The nanobody covered a mostly helical surface of an HxlR family transcriptional regulator from Terriglobus roseus, where aliphatic and aromatic side chains lay among asparagines and beside polar loops. All structures and binding outcomes described here were predicted by computation, and none came from an assay.

Target sequence: MPVDRKRFSSCPIERTLAVLSGRWKAVVVLNLFSGSKRYSDLLRHATGVTERVLTQVLRELEEDGVVQKTDGFWRLTELGFNLIAAMNGLLAWGVQHANALPER

Starting nanobody, numbered sequentially along the chain: QVQLQESGGGLVQAGGSLRLSCAASGTDFSGYMWGWYRQAPGKQREWVAGILSERLIAYADFVKGRFTISRDNAKNTVFLQMNSLKPEDTAVYYCNRIDLTNFRPDDPWGKGTQVTVSS

This is the structural model for those sequences.
């Protein structure tokens, strides 16, 4: 029998981190907060991402119900938009403490 | 090619207020994160504030609470409302597009706008 849909940890914070884990998921979600975008726009806005990685990230976010594609545009679902408060908090913390967390 | 024009600076007494504006042309303004930076004489340019949307805004630690960033996508303009100004806020203020991958400015700098706060 085929495996059912993806299941998440019973721990709520682990569920959130699983949705946003990986280098590019948060960056793509942030780019879609400003509005829906074509694939080529996302490739341009997510500076340095490859097509292979962007395609995989979008598939994973779509599987998790965070994004959807309609008429050639990627957009956040209602679930994806509900991440905005958490994303804002994470962004603020990362920016304010950048000196303590040096870039590679 | 992106062109940035800052305005709204001037001379103000400590405790006063100024509202900076930045008009951007040559880009899809609404699709990007925008921010303000400042540079005092002899200092490195430092980030002040950034806005992706009205619901996703970040401030540098030193200015949070006193400054408010906003944007008007219909006018391709980003703003910085500066209240409770201090002499240490004296600097040339610049806007720029912010790359969400590395959080760094994306475009050639404009001329900036001078803010001078007297004690």
């Amino acid at each position: 029998m085929p495996v059912d849909r993806k299941r998440f940890s019973s721990c709520p914070i682990e569920r959130t981190l699983a949705v946003l884990s990986g280098r590019w998921k948060a960056v793509v979600v942030l780019n879609l907060f400003s509005g829906s975008k074509r694939y080529s726009d996302l490739l341009r806005h997510a500076t340095g991402v490859t097509e292979r990685v962007l395609t995989q990230v979008l598939r994973e976010l779509e599987e998790d119900g965070v994004v959807q594609k309609t008429d050639g545009f990627w957009r956040l679902t209602e679930l994806g938009f509900n991440l905005i408060a958490a994303m804002n908090g994470l962004l603020a913390w990362g920016v304010q403490h950048a000196n303590a967390l040096p870039e590679r | 090619q992106v062109q940035l024009q800052e305005s709204g600076g001037g001379l103000v007494q400590a405790g006063g207020s100024l509202r900076l504006s930045c008009a951007a042309s040559g880009t899809d303004f609404s699709g990007y994160m925008w921010g303000w930076y400042r540079q005092a004489p002899g200092k490195q340019r430092e980030w002040v504030a950034g806005i992706l949307s009205e619901r996703l805004i970040a401030y540098a630690d030193f200015v949070k609470g006193r400054f408010t960033i906003s944007r008007d996508n219909a006018k391709n303009t980003v703003f910085l409302q500066m209240n409770s100004l201090k002499p240490e806020d004296t600097a040339v203020y610049y806007c720029n597009r912010i790359d969400l991958t590395n959080f760094r400015p994306d475009d050639p700098w404009g001329k900036g706008t001078q803010v001078t706060v007297s004690s």

At the start, the binder's CDR2 rested on target Leu30, Phe33, Ser34, Ile84 and Asn88, while CDR1 met target His45. CDR3 reached target Trp24, Leu30, Asn31, Thr47, Leu91, Val95 and Glu103, and the binder's framework Trp47 lay against target Val95. Each mutant of the binder was made from, and compared with, the best design up to that point, called the parent sequence.

The first mutant combined arginine 55 to leucine with aspartate 99 to histidine and was far inferior by the score. In the parent, Arg55 lay against target Ile84 and Asp99 formed a hydrogen bond with target Thr47. The mutant could not be placed reliably, and this pair alone did not show which substitution was responsible.

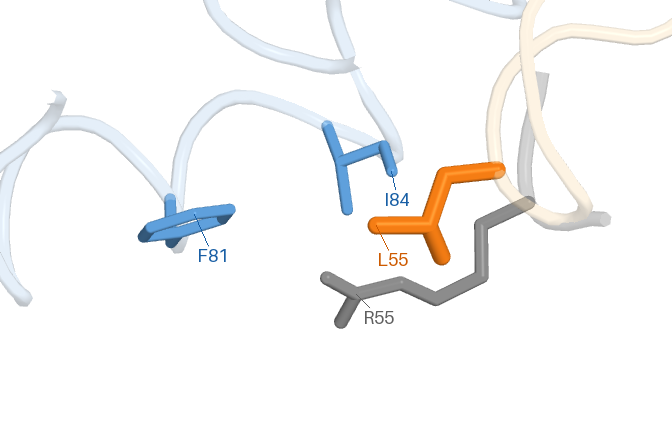
Arginine 55 to leucine, overlaid on the parent's pose near target Phe81 and Ile84, with the old side chain gray, the new one orange and target residues blue. Throughout, dashed lines are the polar contacts of just the one model drawn; the text goes by what most predictions agree on, which may be fewer bonds.

Changing leucine 100 to arginine together with phenylalanine 103 to leucine was predicted to destabilize the complex greatly. Binder Leu100 had covered target Leu30 and Asn31, and Phe103 had covered target Leu91 and Val95. No dependable pose emerged. A charge on a largely nonpolar patch, a smaller side chain at 103, or both could have been the cause.

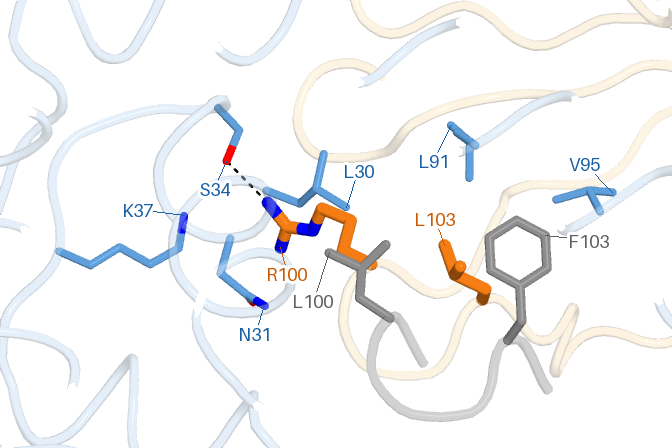
Leucine 100 to arginine and phenylalanine 103 to leucine, with target Leu30, Asn31, Leu91 and Val95.

On its own, arginine 55 to leucine had a negative predicted effect. The binding geometry became uncertain, so it was unclear why leucine could not replace arginine against the nonpolar target Ile84. The loss was milder than in the first mutant, suggesting that histidine 99 had added harm there.

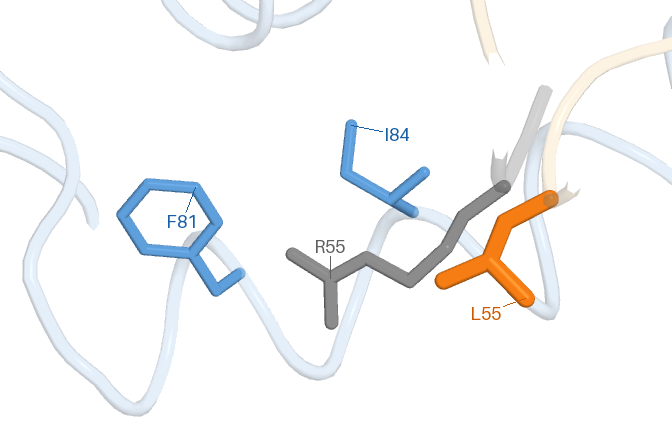
Arginine 55 to leucine beside target Phe81 and Ile84.

With phenylalanine 103 to methionine, computed binding went down. The mutant's position on the target was unresolved, but a flexible chain plausibly covered target Leu91 and Val95 less well than a broad, rigid ring.

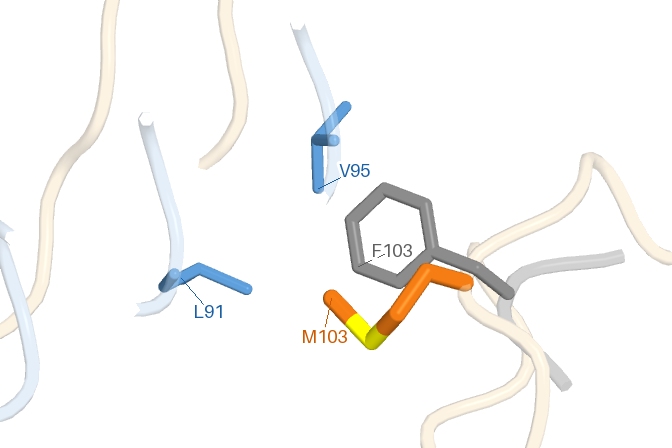
Phenylalanine 103 to methionine near target Leu91 and Val95.

A mutant carrying glycine 31 to serine and aspartate 99 to asparagine was superior by the score. The backbone hydrogen bond of binder residue 31 moved from target His45 to Ser34, and the serine settled against His45. Asn99 only grazed target Thr47, to which the aspartate had been hydrogen bonded. Elsewhere, binder Phe103 traded target Val95 for Leu30, which binder Leu56 no longer touched. Neither substitution could be credited alone, and both entered the parent sequence.

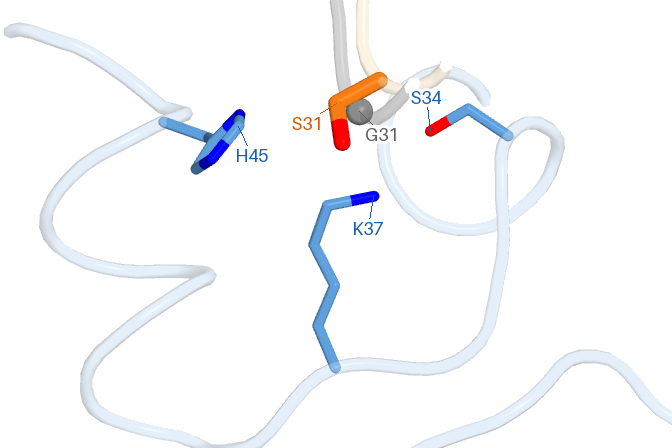
Glycine 31 to serine among target Ser34, Lys37 and His45.

Serine 31 to tyrosine, paired with leucine 56 to tyrosine, was predicted to be strongly deleterious. Ser31 had engaged target Ser34 and His45, while Leu56 had sat against target Phe33 and Ile84. Either site may have lacked room for an aromatic ring, though there was no trustworthy model to confirm it.

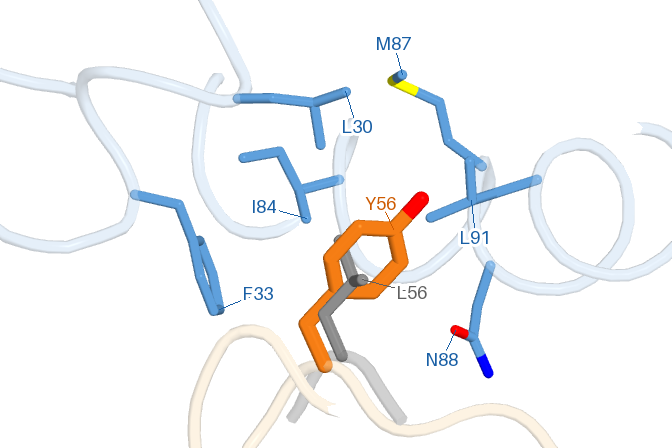
Leucine 56 to tyrosine, with target Phe33, Ile84, Asn88 and their neighbors.

Computed binding fell sharply for threonine 101 to glutamine. The threonine had touched target Trp24 and made hydrogen bonds to target Thr47, including its backbone. The mutant found no convincing arrangement, perhaps because the longer glutamine carried its polar group beyond those partners.

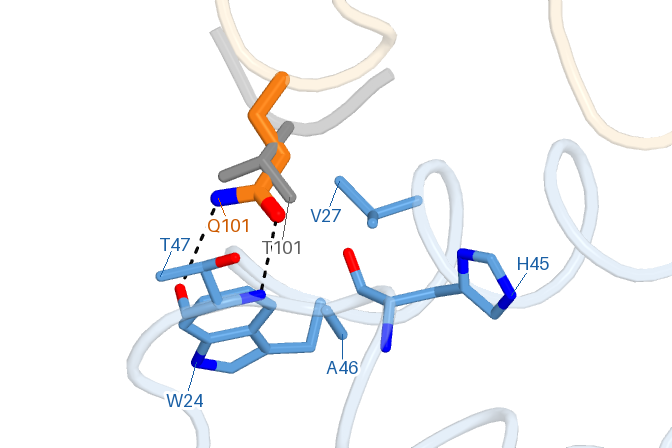
Threonine 101 to glutamine near target Trp24, Ala46 and Thr47.

Serine 30 to asparagine was predicted to be neutral, and the parent sequence kept its serine. Both residues merely brushed target Ser34, consistent with a position at the rim of the interface.

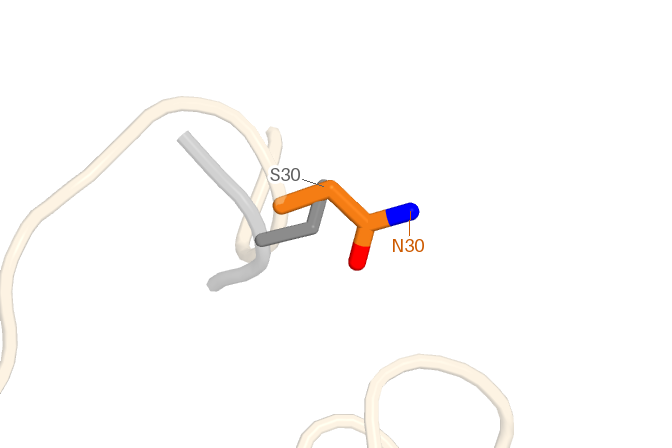
Serine 30 to asparagine, with no target residue close enough to be drawn.

The combination of tyrosine 59 to leucine and phenylalanine 103 to isoleucine was inferior by the score. Binder Tyr59 had made no lasting target contact, whereas Phe103 had rested on target Leu30 and Leu91. Loss of the ring at 103 would fit the methionine result, but the pose was uncertain and an indirect effect from position 59 remained possible.

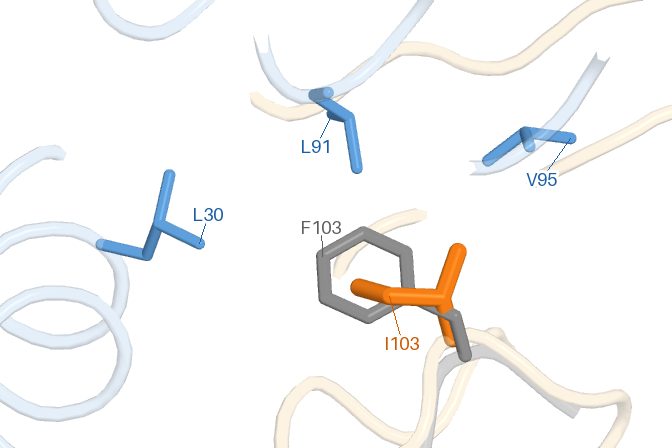
Phenylalanine 103 to isoleucine beside target Leu30, Leu91 and Val95.

Alanine 58 to leucine was predicted to stabilize the complex. The alanine had scarcely reached target Asn88, while the leucine extended onto target Leu91 and Ala92. It probably buried nonpolar helix surface that a methyl group had left uncovered. Leu58 was carried forward.

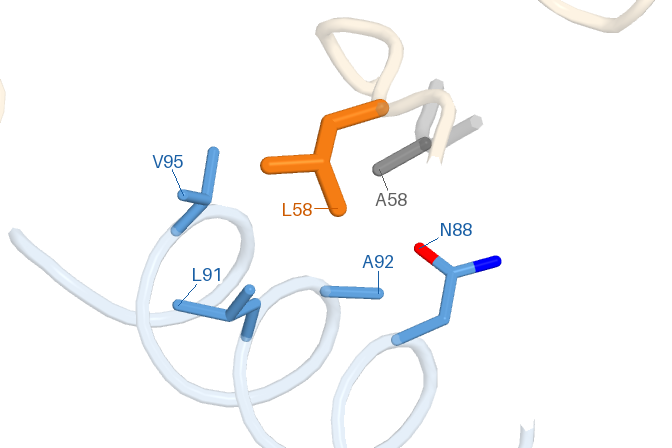
Alanine 58 to leucine, with target Asn88, Leu91, Ala92 and Val95.

For serine 53 to valine, the predicted effect was positive. The serine had made only glancing contact with target Phe33 and Ile84, whereas the valine nestled against target Ser34. A compact, branched side chain seemed to fill this edge of the site better, and Val53 joined the parent sequence.

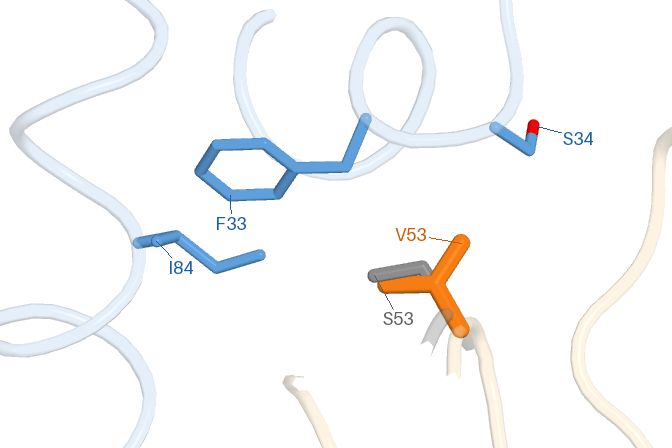
Serine 53 to valine near target Phe33, Ser34 and Ile84.

The leucine 56 to arginine mutant was far inferior by the score. In the parent, Leu56 was by now surrounded by target Phe33, Ile84, Asn88 and Leu91. The mutant had no well-defined binding mode, and a long, charged side chain was probably costly to bury in this mostly hydrophobic pocket.

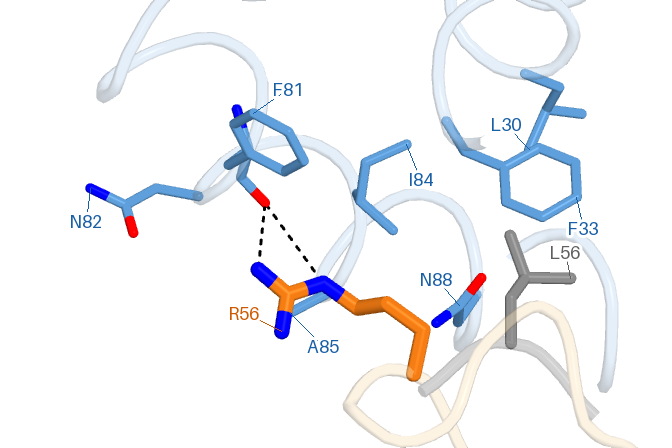
Leucine 56 to arginine amid target residues including Phe33, Ile84 and Asn88.

Changing arginine 104 to aspartate sent computed binding steeply down. The salt bridge with target Glu103 gave way to two negative charges close together, and binder Phe103 also lost contact with target Leu30. Turning attraction into repulsion was the likeliest explanation.

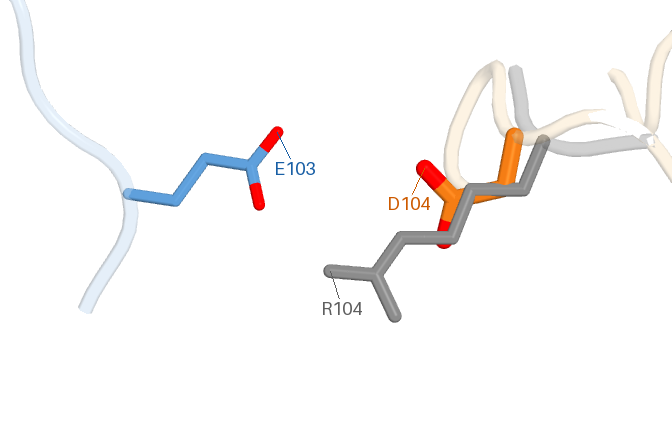
Arginine 104 to aspartate opposite target Glu103.

Leucine 58 to tyrosine had a large negative predicted effect. The tyrosine kept the contacts with target Leu91 and Ala92 and added a hydrogen bond to target Asn88. However, binder Leu52 came away from target Phe33, and binder Leu56 from target Leu91. The bulkier ring may have displaced the rest of CDR2, costing more than the new bond supplied.

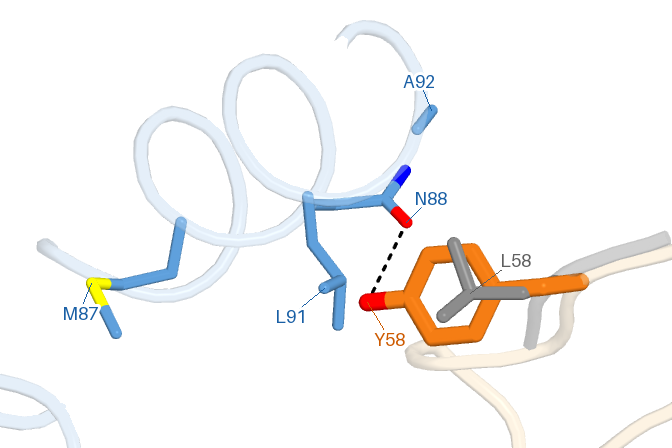
Leucine 58 to tyrosine beside target Met87, Asn88, Leu91 and Ala92.

Threonine 101 to asparagine was predicted to be deleterious. The asparagine still touched target Trp24 and bonded to the backbone of target Thr47, and it also reached target Ala46. Yet binder Asn99 lost the hydrogen bond to target Thr47 that it made in this parent, binder Leu56 left target Leu91, and binder Phe103 shifted from target Leu30 to Val95. The cost appeared to lie in these wider rearrangements.

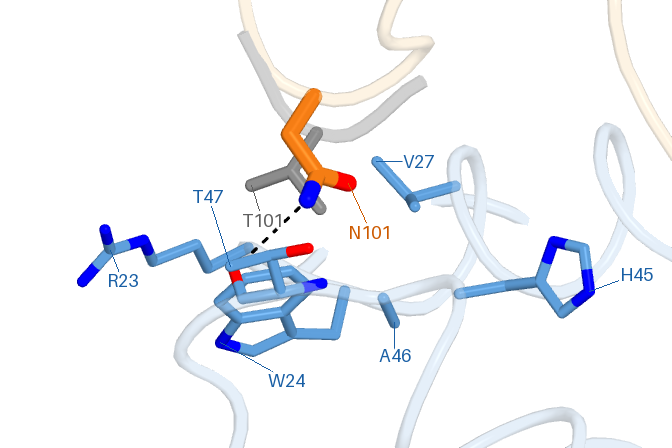
Threonine 101 to asparagine, with target Trp24, Ala46, Thr47 and nearby residues.

Leucine 52 to threonine was predicted to destabilize the complex severely. The leucine had leaned on the ring of target Phe33. A shorter, more polar residue presumably could not supply that hydrophobic contact, although the mutant's placement was too uncertain to tell.

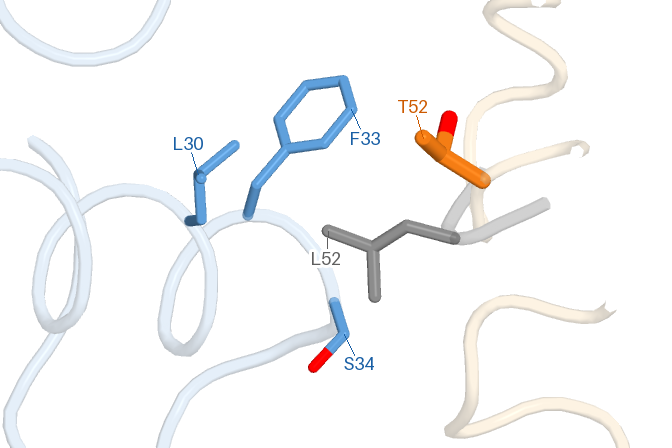
Leucine 52 to threonine near target Leu30, Phe33 and Ser34.

When tyrosine 32 to glutamine accompanied valine 53 to methionine, computed binding went far down. Gln32 did not maintain the tyrosine's contact with target His45. Met53 touched target Phe33 as well as Ser34, and binder Ser31 regained its backbone hydrogen bond to target Ser34. However, binder Arg55 and Leu56 both lost target Ile84, and Leu56 also lost target Phe33. The missing aromatic contact, crowding within CDR2, or both may have been responsible.

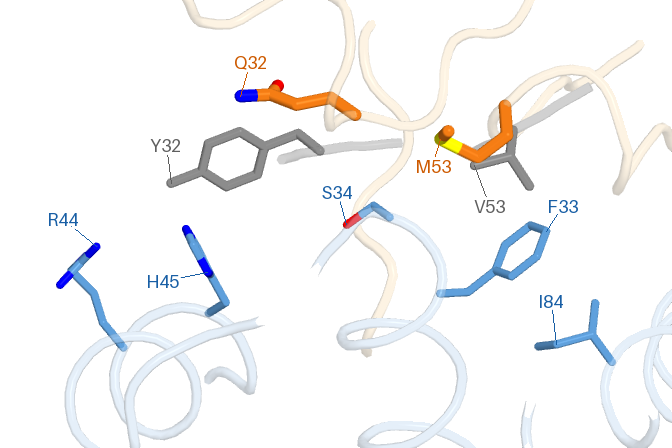
Valine 53 to methionine and tyrosine 32 to glutamine, with target Phe33, Ser34, His45 and Ile84.

The best design overall carried glycine 31 to serine, serine 53 to valine, alanine 58 to leucine and aspartate 99 to asparagine. It was far superior to the starting nanobody by the score, and its interface was predicted with confidence.

Final sequence: QVQLQESGGGLVQAGGSLRLSCAASGTDFSSYMWGWYRQAPGKQREWVAGILVERLILYADFVKGRFTISRDNAKNTVFLQMNSLKPEDTAVYYCNRINLTNFRPDDPWGKGTQVTVSS

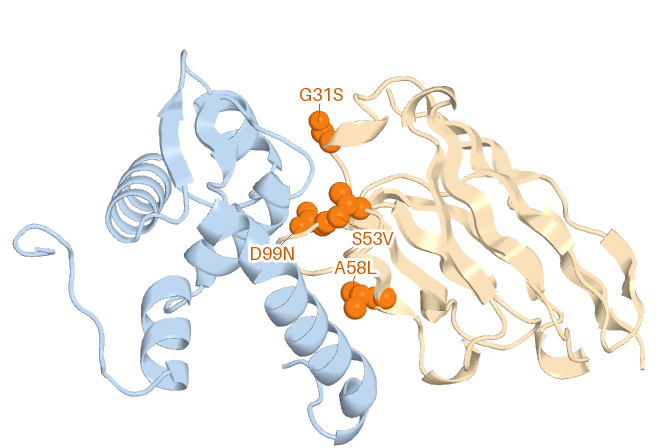
The whole final complex, with the target pale blue, the binder pale orange and the side chains that differ from the start as orange spheres.

The predictions favored a binder that covered the target's nonpolar surface with aliphatic side chains of moderate size in CDR2: leucine 52 on target Phe33, leucine 56 among target Phe33, Ile84, Asn88 and Leu91, and leucine 58 on target Leu91 and Ala92. Alongside them, valine suited position 53, and arginine was preferred to leucine at 55. In CDR3 they favored phenylalanine 103 over target Leu30 and Leu91, a small hydrogen-bonding threonine 101 by target Trp24 and Thr47, and a positive arginine 104 facing target Glu103. Binder Ser31 and Asn99 were supported only as a pair. Binder Tyr32 on target His45 and binder Leu100 on target Leu30 and Asn31 were retained, but neither was varied alone.

The predictions disfavored a charge at binder position 56, a small polar residue at 52, an acid at 104, amide side chains at 101 and loss of the ring at 103. They also weighed against extra bulk, such as tyrosine at 58, that gained a local contact while neighboring residues lost their hydrophobic packing.